# Fitting a minibinder to the helix and strands of an ArsR regulator

How do you grip a surface where polar groups and greasy side chains lie side by side? Every polar group you cover gives up water and needs a new partner, while every nonpolar patch asks for a matching shape. That is the problem posed by our target, an ArsR family transcriptional regulator from Methanobacteriaceae.

The target sequence: MKSCEIGGKNPNCDQIKRLKKITSEMPGDDEIYKDSETIKALADPTRLKIVYLLRYGELCVCEIMEALEKPQATVSHHLNILKNAGFLKWRKEGVWTHYRLSNSKIHENINELLKNH

Our starting minibinder, 74 residues long: EKLVKKFFTEEELDEYAEFYQNFFDEYEARNGRPPSAEEAIEMAEEIAEDDPDDTPFYYLELYFFEEYKKKLKK

The two are predicted to dock like this:
Amino acid sequence: MKSCEIGGKNPNCDQIKRLKKITSEMPGDDEIYKDSETIKALADPTRLKIVYLLRYGELCVCEIMEALEKPQATVSHHLNILKNAGFLKWRKEGVWTHYRLSNSKIHENINELLKNH
Amino acid sequence: EKLVKKFFTEEELDEYAEFYQNFFDEYEARNGRPPSAEEAIEMAEEIAEDDPDDTPFYYLELYFFEEYKKKLKK
């Protein structure tokens, strides 16, 4: 494949220069991969329902279990995945772990993505 | 069991320890007792059923169940 020549009049030369600038400004491969893994944490119906439930505030594990009608192991596992991806924060109140969205706009932002497709 | 060390480093195990401690404490609070060995296996199976990529978490839960049992008895 021919490179863009200095002083050349290749019709794609300006587009190639623009694309090289864009790729030089991209996050590195490791950061892109990490972002990809973060997005995968949302790619589950149960996890999306959890985000939806938490839009109004904090819930404990037992409340989420009741709302989703799913066992503790399943709910806690999904909460752990979402937390490790940065979507949730938790705190302990007595024995019970309570979860909240790490950013109050997370639900709204996800809906904006899905609204256009 | 030593299979968990094939999937997770010691550092990763330390990071999950609090999560699983809380998990089993919550089970005990809900049920009035810790899980039996059979119930712990069932819970590990539930974790792994969702996604084949979650299979290492089967072994992780059982690893921390054994640690939890040690804390219940001297």

A central helix of the target presents Q72, A73, S76, H77, N80 and N84, and the strands beside it offer W90, K92, W96 and T97. The binder meets them with its second, third and fourth helices. Every structure and effect on binding here comes from computation, not measurement. We compare each trial with the baseline, the best design up to that point.

## The central helix and its flank

We begin with the binder carrying F19Y and F23L, which is predicted to fall far short of the starting design. Both phenylalanines sit on binder helix 2, F19 against target S76 and N80, and F23 against Q72, A73 and S76. The variant cannot be placed reliably on the target, so we cannot tell whether the added hydroxyl or the missing ring matters more.

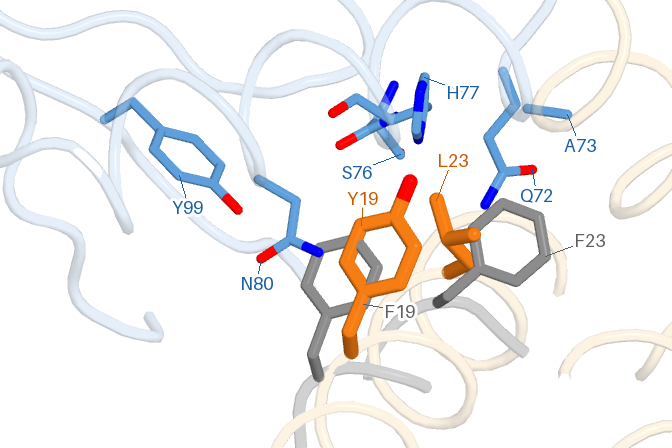
F19Y and F23L laid onto the earlier pose near target Q72, A73, S76 and N80, with old side chains gray, new ones orange and target residues blue. Here and below, any dashes link polar atoms that lie close in one sampled model; the text goes by what most predictions agree on, which may be fewer bonds.

Y27I with I47L leaves us a weaker binder in the prediction. On helix 2, Y27 rests against target Q72, which isoleucine only grazes. On helix 3, I47 spans target A73 and H77, while leucine reaches only H77. Binder F23 also loses its backbone hydrogen bond to Q72, suggesting that the new shapes disturb how the helices sit.

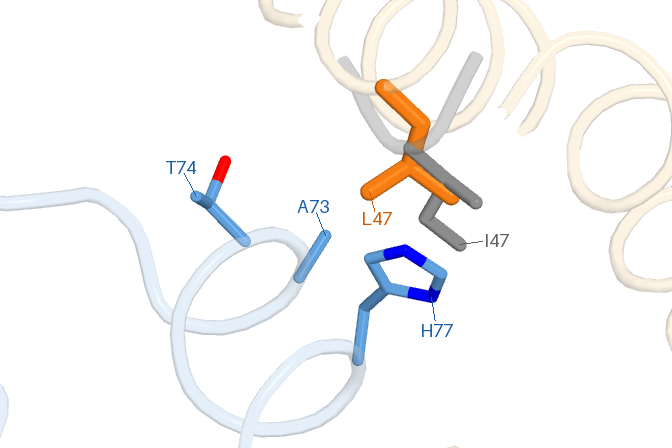
I47L beside target A73, T74 and H77.

Predicted binding after D50K and F57L is far worse than the baseline's. D50, in a binder loop, hydrogen-bonds to target H78, and F57 on helix 4 lies against target H77. With one charge reversed and one ring removed, no dependable arrangement emerges, and either replacement could be responsible.

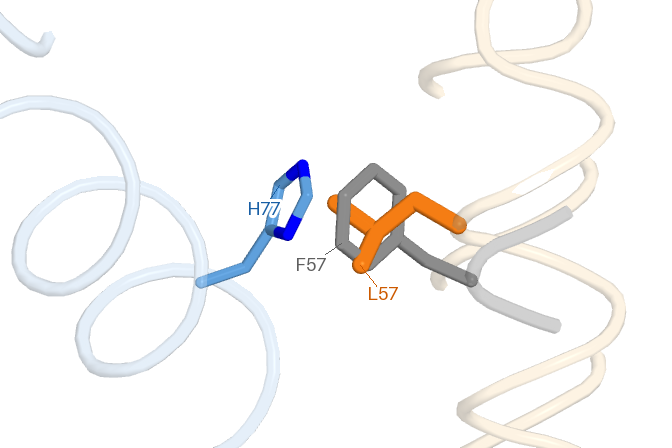
F57L overlaid on the earlier pose next to target H77.

Now take the binder carrying E10Q and R30L, which is predicted to outperform the baseline. Both are on helix 2, where position 10 makes no lasting target contact. R30 lies against target M65 and W96 and hydrogen-bonds to Q72; leucine nestles against all three, although binder D50 loses its bond to H78. A compact nonpolar side chain plausibly suits methionine and tryptophan without burying a charge. We carry both replacements forward.

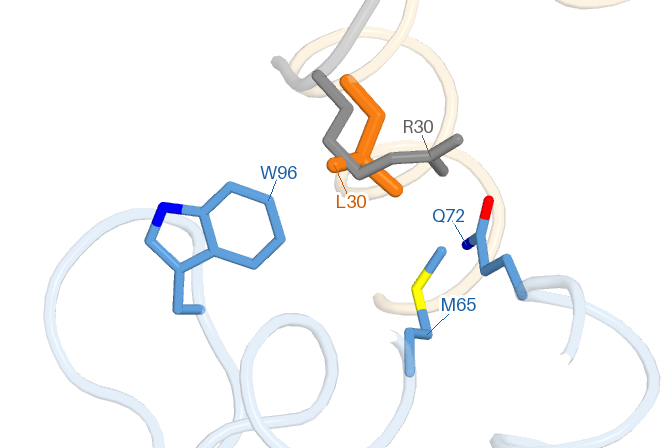
R30L among target M65, Q72 and W96.

## The strand edge and the patch around target A73 and H77

E26L with I47W makes for a far weaker modelled binder. E26 on helix 2 touches target V61, V95 and W96, and hydrogen-bonds to both the backbone and side chain of T97. Leucine cannot make those bonds, and tryptophan may crowd the spot I47 fills against target A73 and H77. Both ideas remain inferences, since the variant finds no convincing pose.

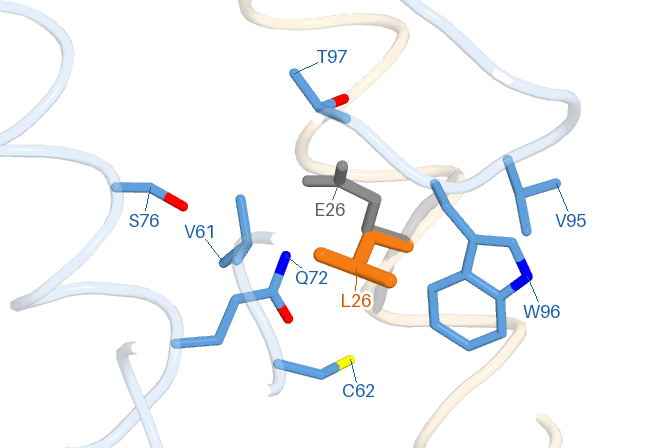
E26L near target V61, V95, W96 and T97.

After F23Y and M43F, computed binding is far poorer than the baseline's. Locally, little changes: Y23 keeps the phenylalanine's contacts, and F43 on helix 3 still meets target A73. But binder I47 leaves A73, and D54 on helix 4 loses its hold on target H77. Perhaps extra bulk around that small alanine props the interface open.

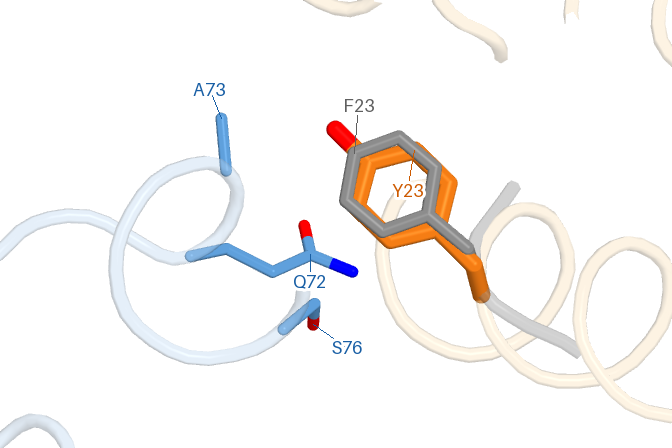
F23Y against target Q72, A73 and S76.

Next comes the binder with E18Q and M43I, expected to underperform the baseline by a wide margin. E18 on helix 2 leans on target W90, a contact glutamine does not sustain, while I43 still touches target A73. Binder D54 and F57 both leave target H77, and loop residues D50 and D51 bond to H78 and H77. Those loop contacts apparently do not compensate.

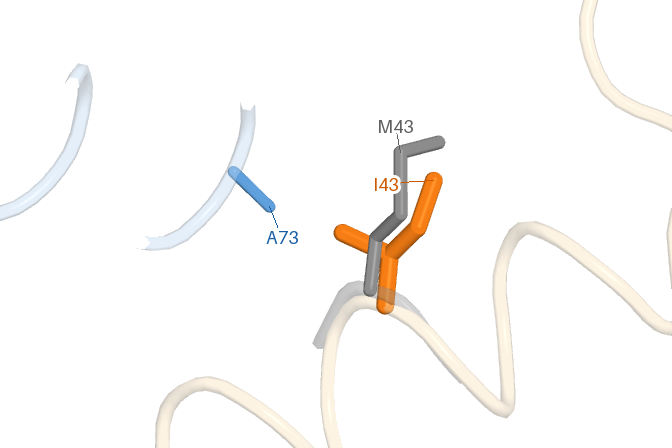
M43I next to target A73.

Y16L and D54Q leave the binder weaker in predicted affinity. Y16 on helix 2 rests on target N80 and hydrogen-bonds to N84; leucine hardly reaches either. Q54 touches target H77 and I81 but lacks the aspartate's hydrogen bond to H77. Losing polar partners at both positions may outweigh the gains, which include a salt bridge from binder D51 to target R47.

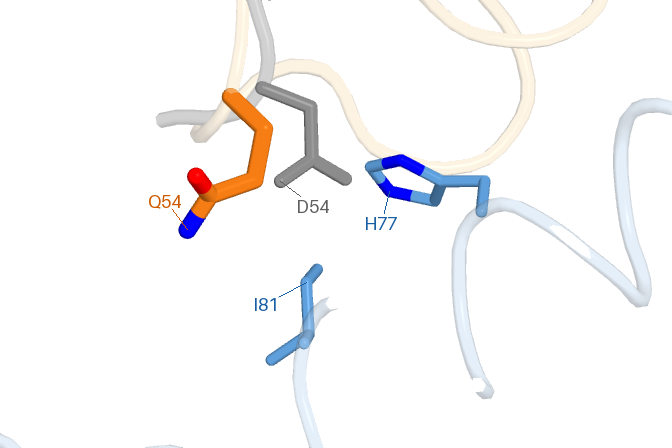
D54Q beside target H77 and I81.

Modelled binding after N22E and F57Q is far worse than the baseline's. On helix 2, N22 hydrogen-bonds to target K92, and glutamate turns this into a salt bridge while also touching T97. Q57 still meets target H77, but binder D54 loses its bond there and Y16 slips off target N80. An attractive new charge pair, then, does not guarantee a better interface.

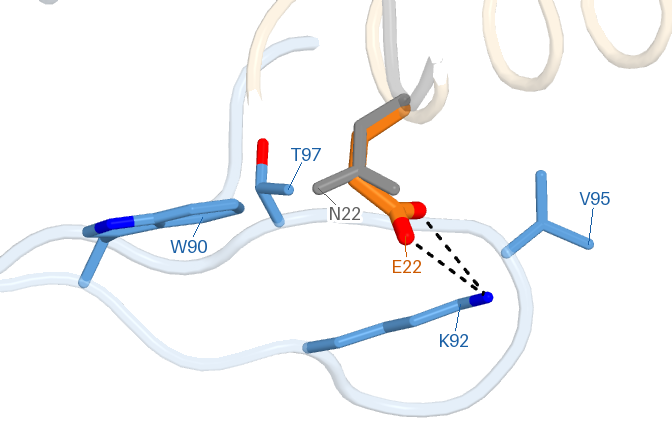
N22E near target W90, K92 and T97.

## Where binder helices 2 and 4 meet the target

Consider the binder carrying F19M and E26I, which is predicted to bind less well than the baseline. M19 trades target S76 and N80 for K83. I26 stays against target V95 and W96 but cannot hydrogen-bond to T97, and binder D54 and F57 come away from H77. Nonpolar contact seems a poor substitute for the carboxylate's bonds, though the lost ring may also contribute.

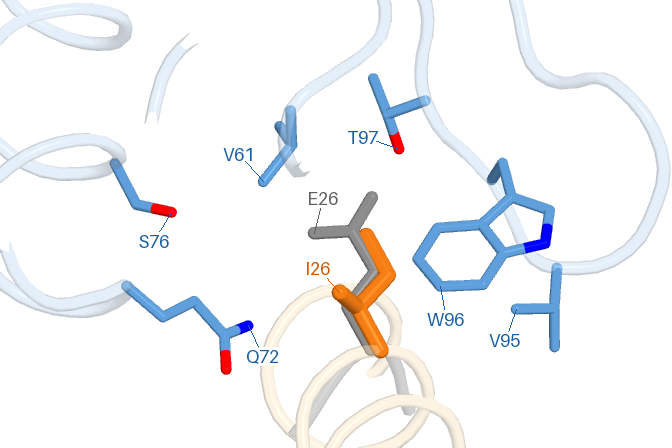
E26I near target Q72, V95, W96 and T97.

Y27L with D54N gives a weaker binder by computation. Leucine actually makes fuller contact with target Q72 than the tyrosine does. N54, however, exchanges target H77 for I81, and binder F57 loses H77 too. A neutral amide generally accepts hydrogen bonds less strongly than a carboxylate, which could help explain the shift.

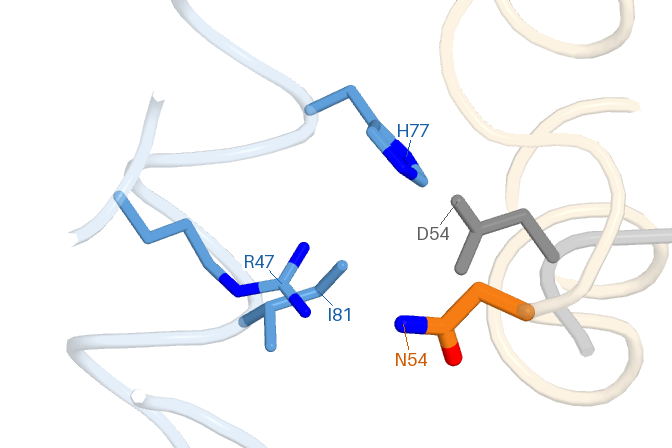
D54N with target R47, H77 and I81.

With F19Q and L30R, expected binding drops far below the baseline's. The replacements remove the ring lying on target S76 and N80 and the leucine against M65, Q72 and W96, and no trustworthy pose remains. Because the starting design docks with arginine at binder position 30, suspicion falls mainly on F19Q.

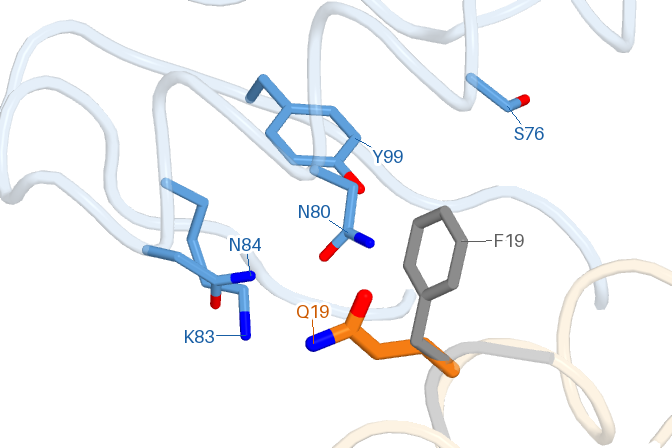
F19Q superimposed on the earlier pose near target S76, N80 and K83.

Here is the binder with E26K and F57Y, predicted to trail the baseline badly. Lysine puts a hydrogen-bond donor where glutamate accepts bonds from target T97, and tyrosine adds a hydroxyl to the ring against target H77. The charge reversal is the more drastic chemistry, but the complex is too uncertain for us to read any new contacts.

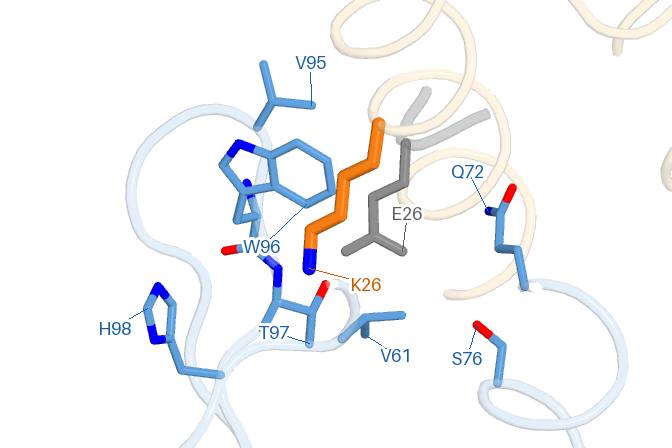
E26K placed on the earlier pose beside target V95, W96 and T97.

A29G and E46Q leave a binder that is modelled as weaker. A29 on helix 2 touches target W96, whereas glycine merely brushes V95. On helix 3, E46 skims target P71, A73 and T74, and glutamine settles on P71. Glycine removes a methyl group and tends to loosen helices, so it may cost more than that closer contact returns.

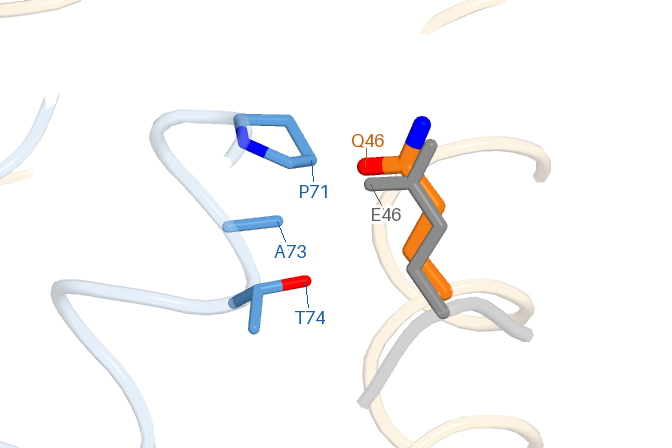
E46Q beside target P71, A73 and T74.

Predicted binding after F23W and L30M is worse than the baseline's. Both keep their target partners: Q72, A73 and S76 for the tryptophan, and M65, Q72 and W96 for the methionine. Yet binder D54 and F57 lose target H77. As in the trial with F23Y, a larger side chain at position 23 accompanies losses on helix 4, hinting that room is limited.

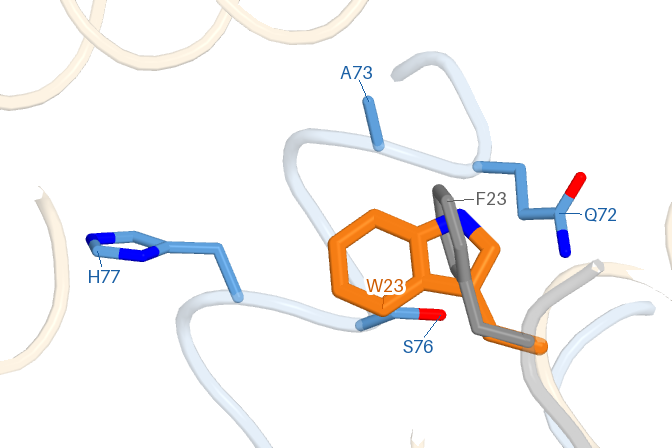
F23W with target Q72, A73, S76 and H77.

## The polar side chains from target H77 to K92

Turn to the binder carrying N22Q and F57Y, which underperforms the baseline in the prediction. The longer Q22 touches target W90 and K92, but swaps the hydrogen bond to K92 for bonds to T97 and the V95 backbone. Y57 only skims target H77, N80 and I81, where phenylalanine sits firmly on H77. The trial does not separate these effects.

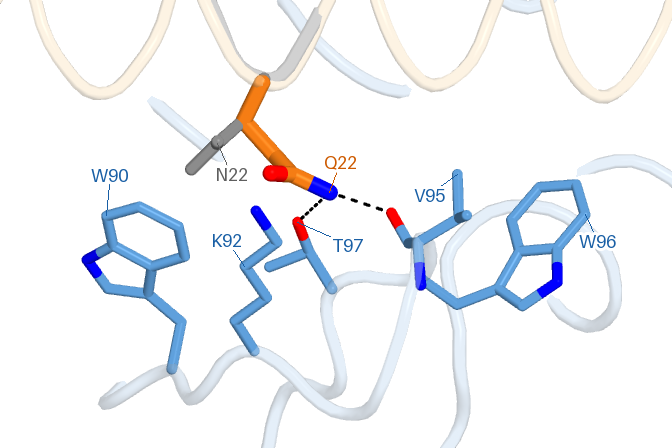
N22Q among target W90, K92, V95 and T97.

Y16Q with E61H yields a stronger predicted binder. Tyrosine hydrogen-bonds only to target N84, while glutamine bonds to both N80 and N84. An amide can donate and accept, which plausibly suits two asparagines. Binder position 61, on helix 4, has no stable target contact before or after, though an indirect effect is possible. Elsewhere, binder E46 gains a bond to target T74. Both replacements join the baseline.

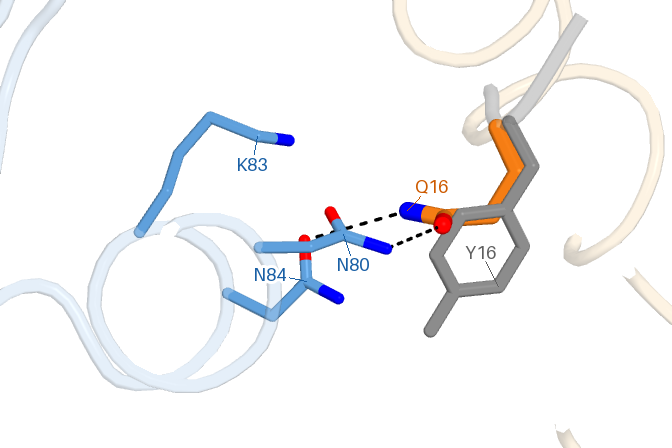
Y16Q facing target N80, K83 and N84.

Computed binding after L13I and D54S is about on par with the baseline's. Position 13 on helix 2 makes no consistent target contact either way. Serine keeps the hydrogen bond to target H77 without the aspartate's packing, suggesting that the bond matters more than the charge. We keep the baseline as it is.

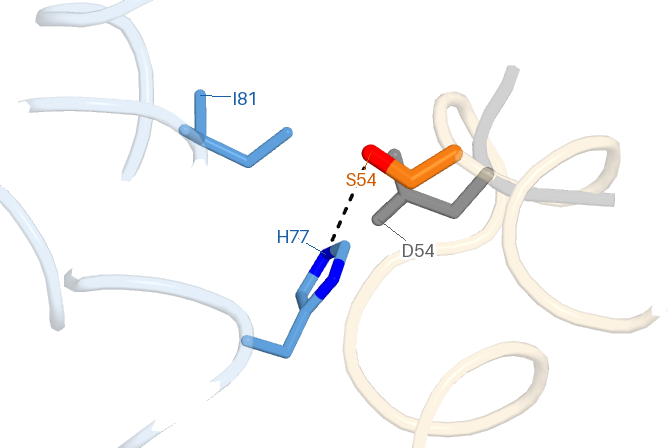
D54S next to target H77 and I81.

Now take the binder carrying K5G and F57Y, which is predicted to outperform the baseline. Position 5 on helix 1 has no steady partner on the target, and Y57 lies against target H77 just as phenylalanine does, so the contacts do not explain the gain. F57Y also appears in two losing trials with other companions, so we cannot credit it alone. Both replacements are kept.

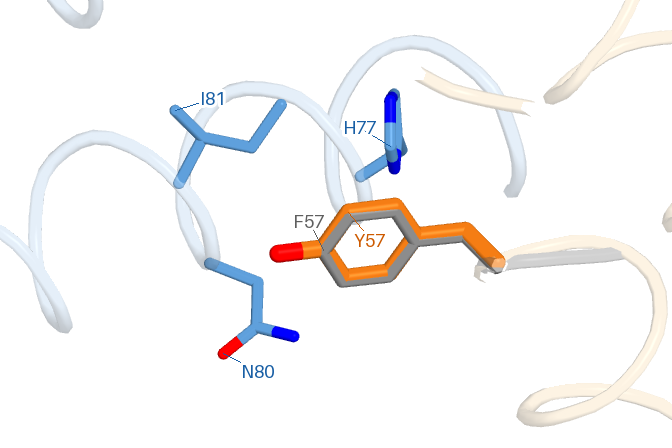
F57Y beside target H77, N80 and I81.

## The whole interface

That last variant is our best design. It carries K5G, E10Q, Y16Q, R30L, F57Y and E61H, has a confidently modelled interface, and is predicted to bind far better than the start.

Its sequence: EKLVGKFFTQEELDEQAEFYQNFFDEYEALNGRPPSAEEAIEMAEEIAEDDPDDTPYYYLHLYFFEEYKKKLKK

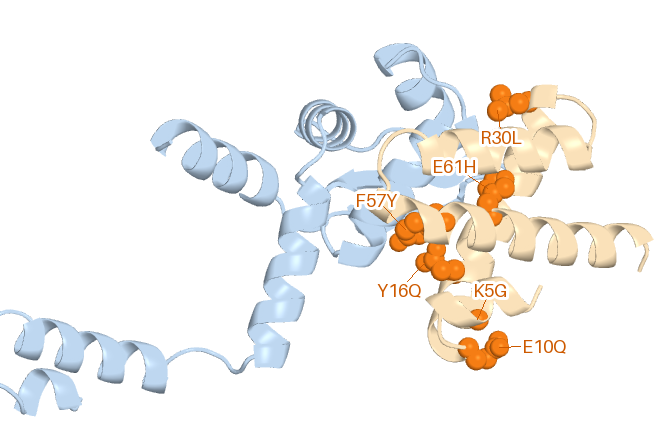
The final complex, with the target pale blue, the binder pale orange and side chains that differ from the start as orange spheres.

So what does this target want? Since replacements come in pairs, individual preferences are inferences. On binder helix 2, the predictions favor phenylalanines at 19 and 23 against the target's central helix, and leucine at 30 against target M65 and W96. Around these they favor well-matched polar groups: glutamine at 16 for target N80 and N84, asparagine at 22 for K92, and glutamate at 26 for T97. Binder E18 rests on target W90, and binder D25 adds a salt bridge to K92.

On helices 3 and 4, the predictions favor keeping M43 and I47 over target A73, and holding target H77 with a short hydrogen-bonding side chain at 54, aspartate or serine, and an aromatic ring at 57. They argue against extra bulk around target A73, glycine at binder position 29, nonpolar or positive residues at 26, and new contacts bought by letting go of target H77.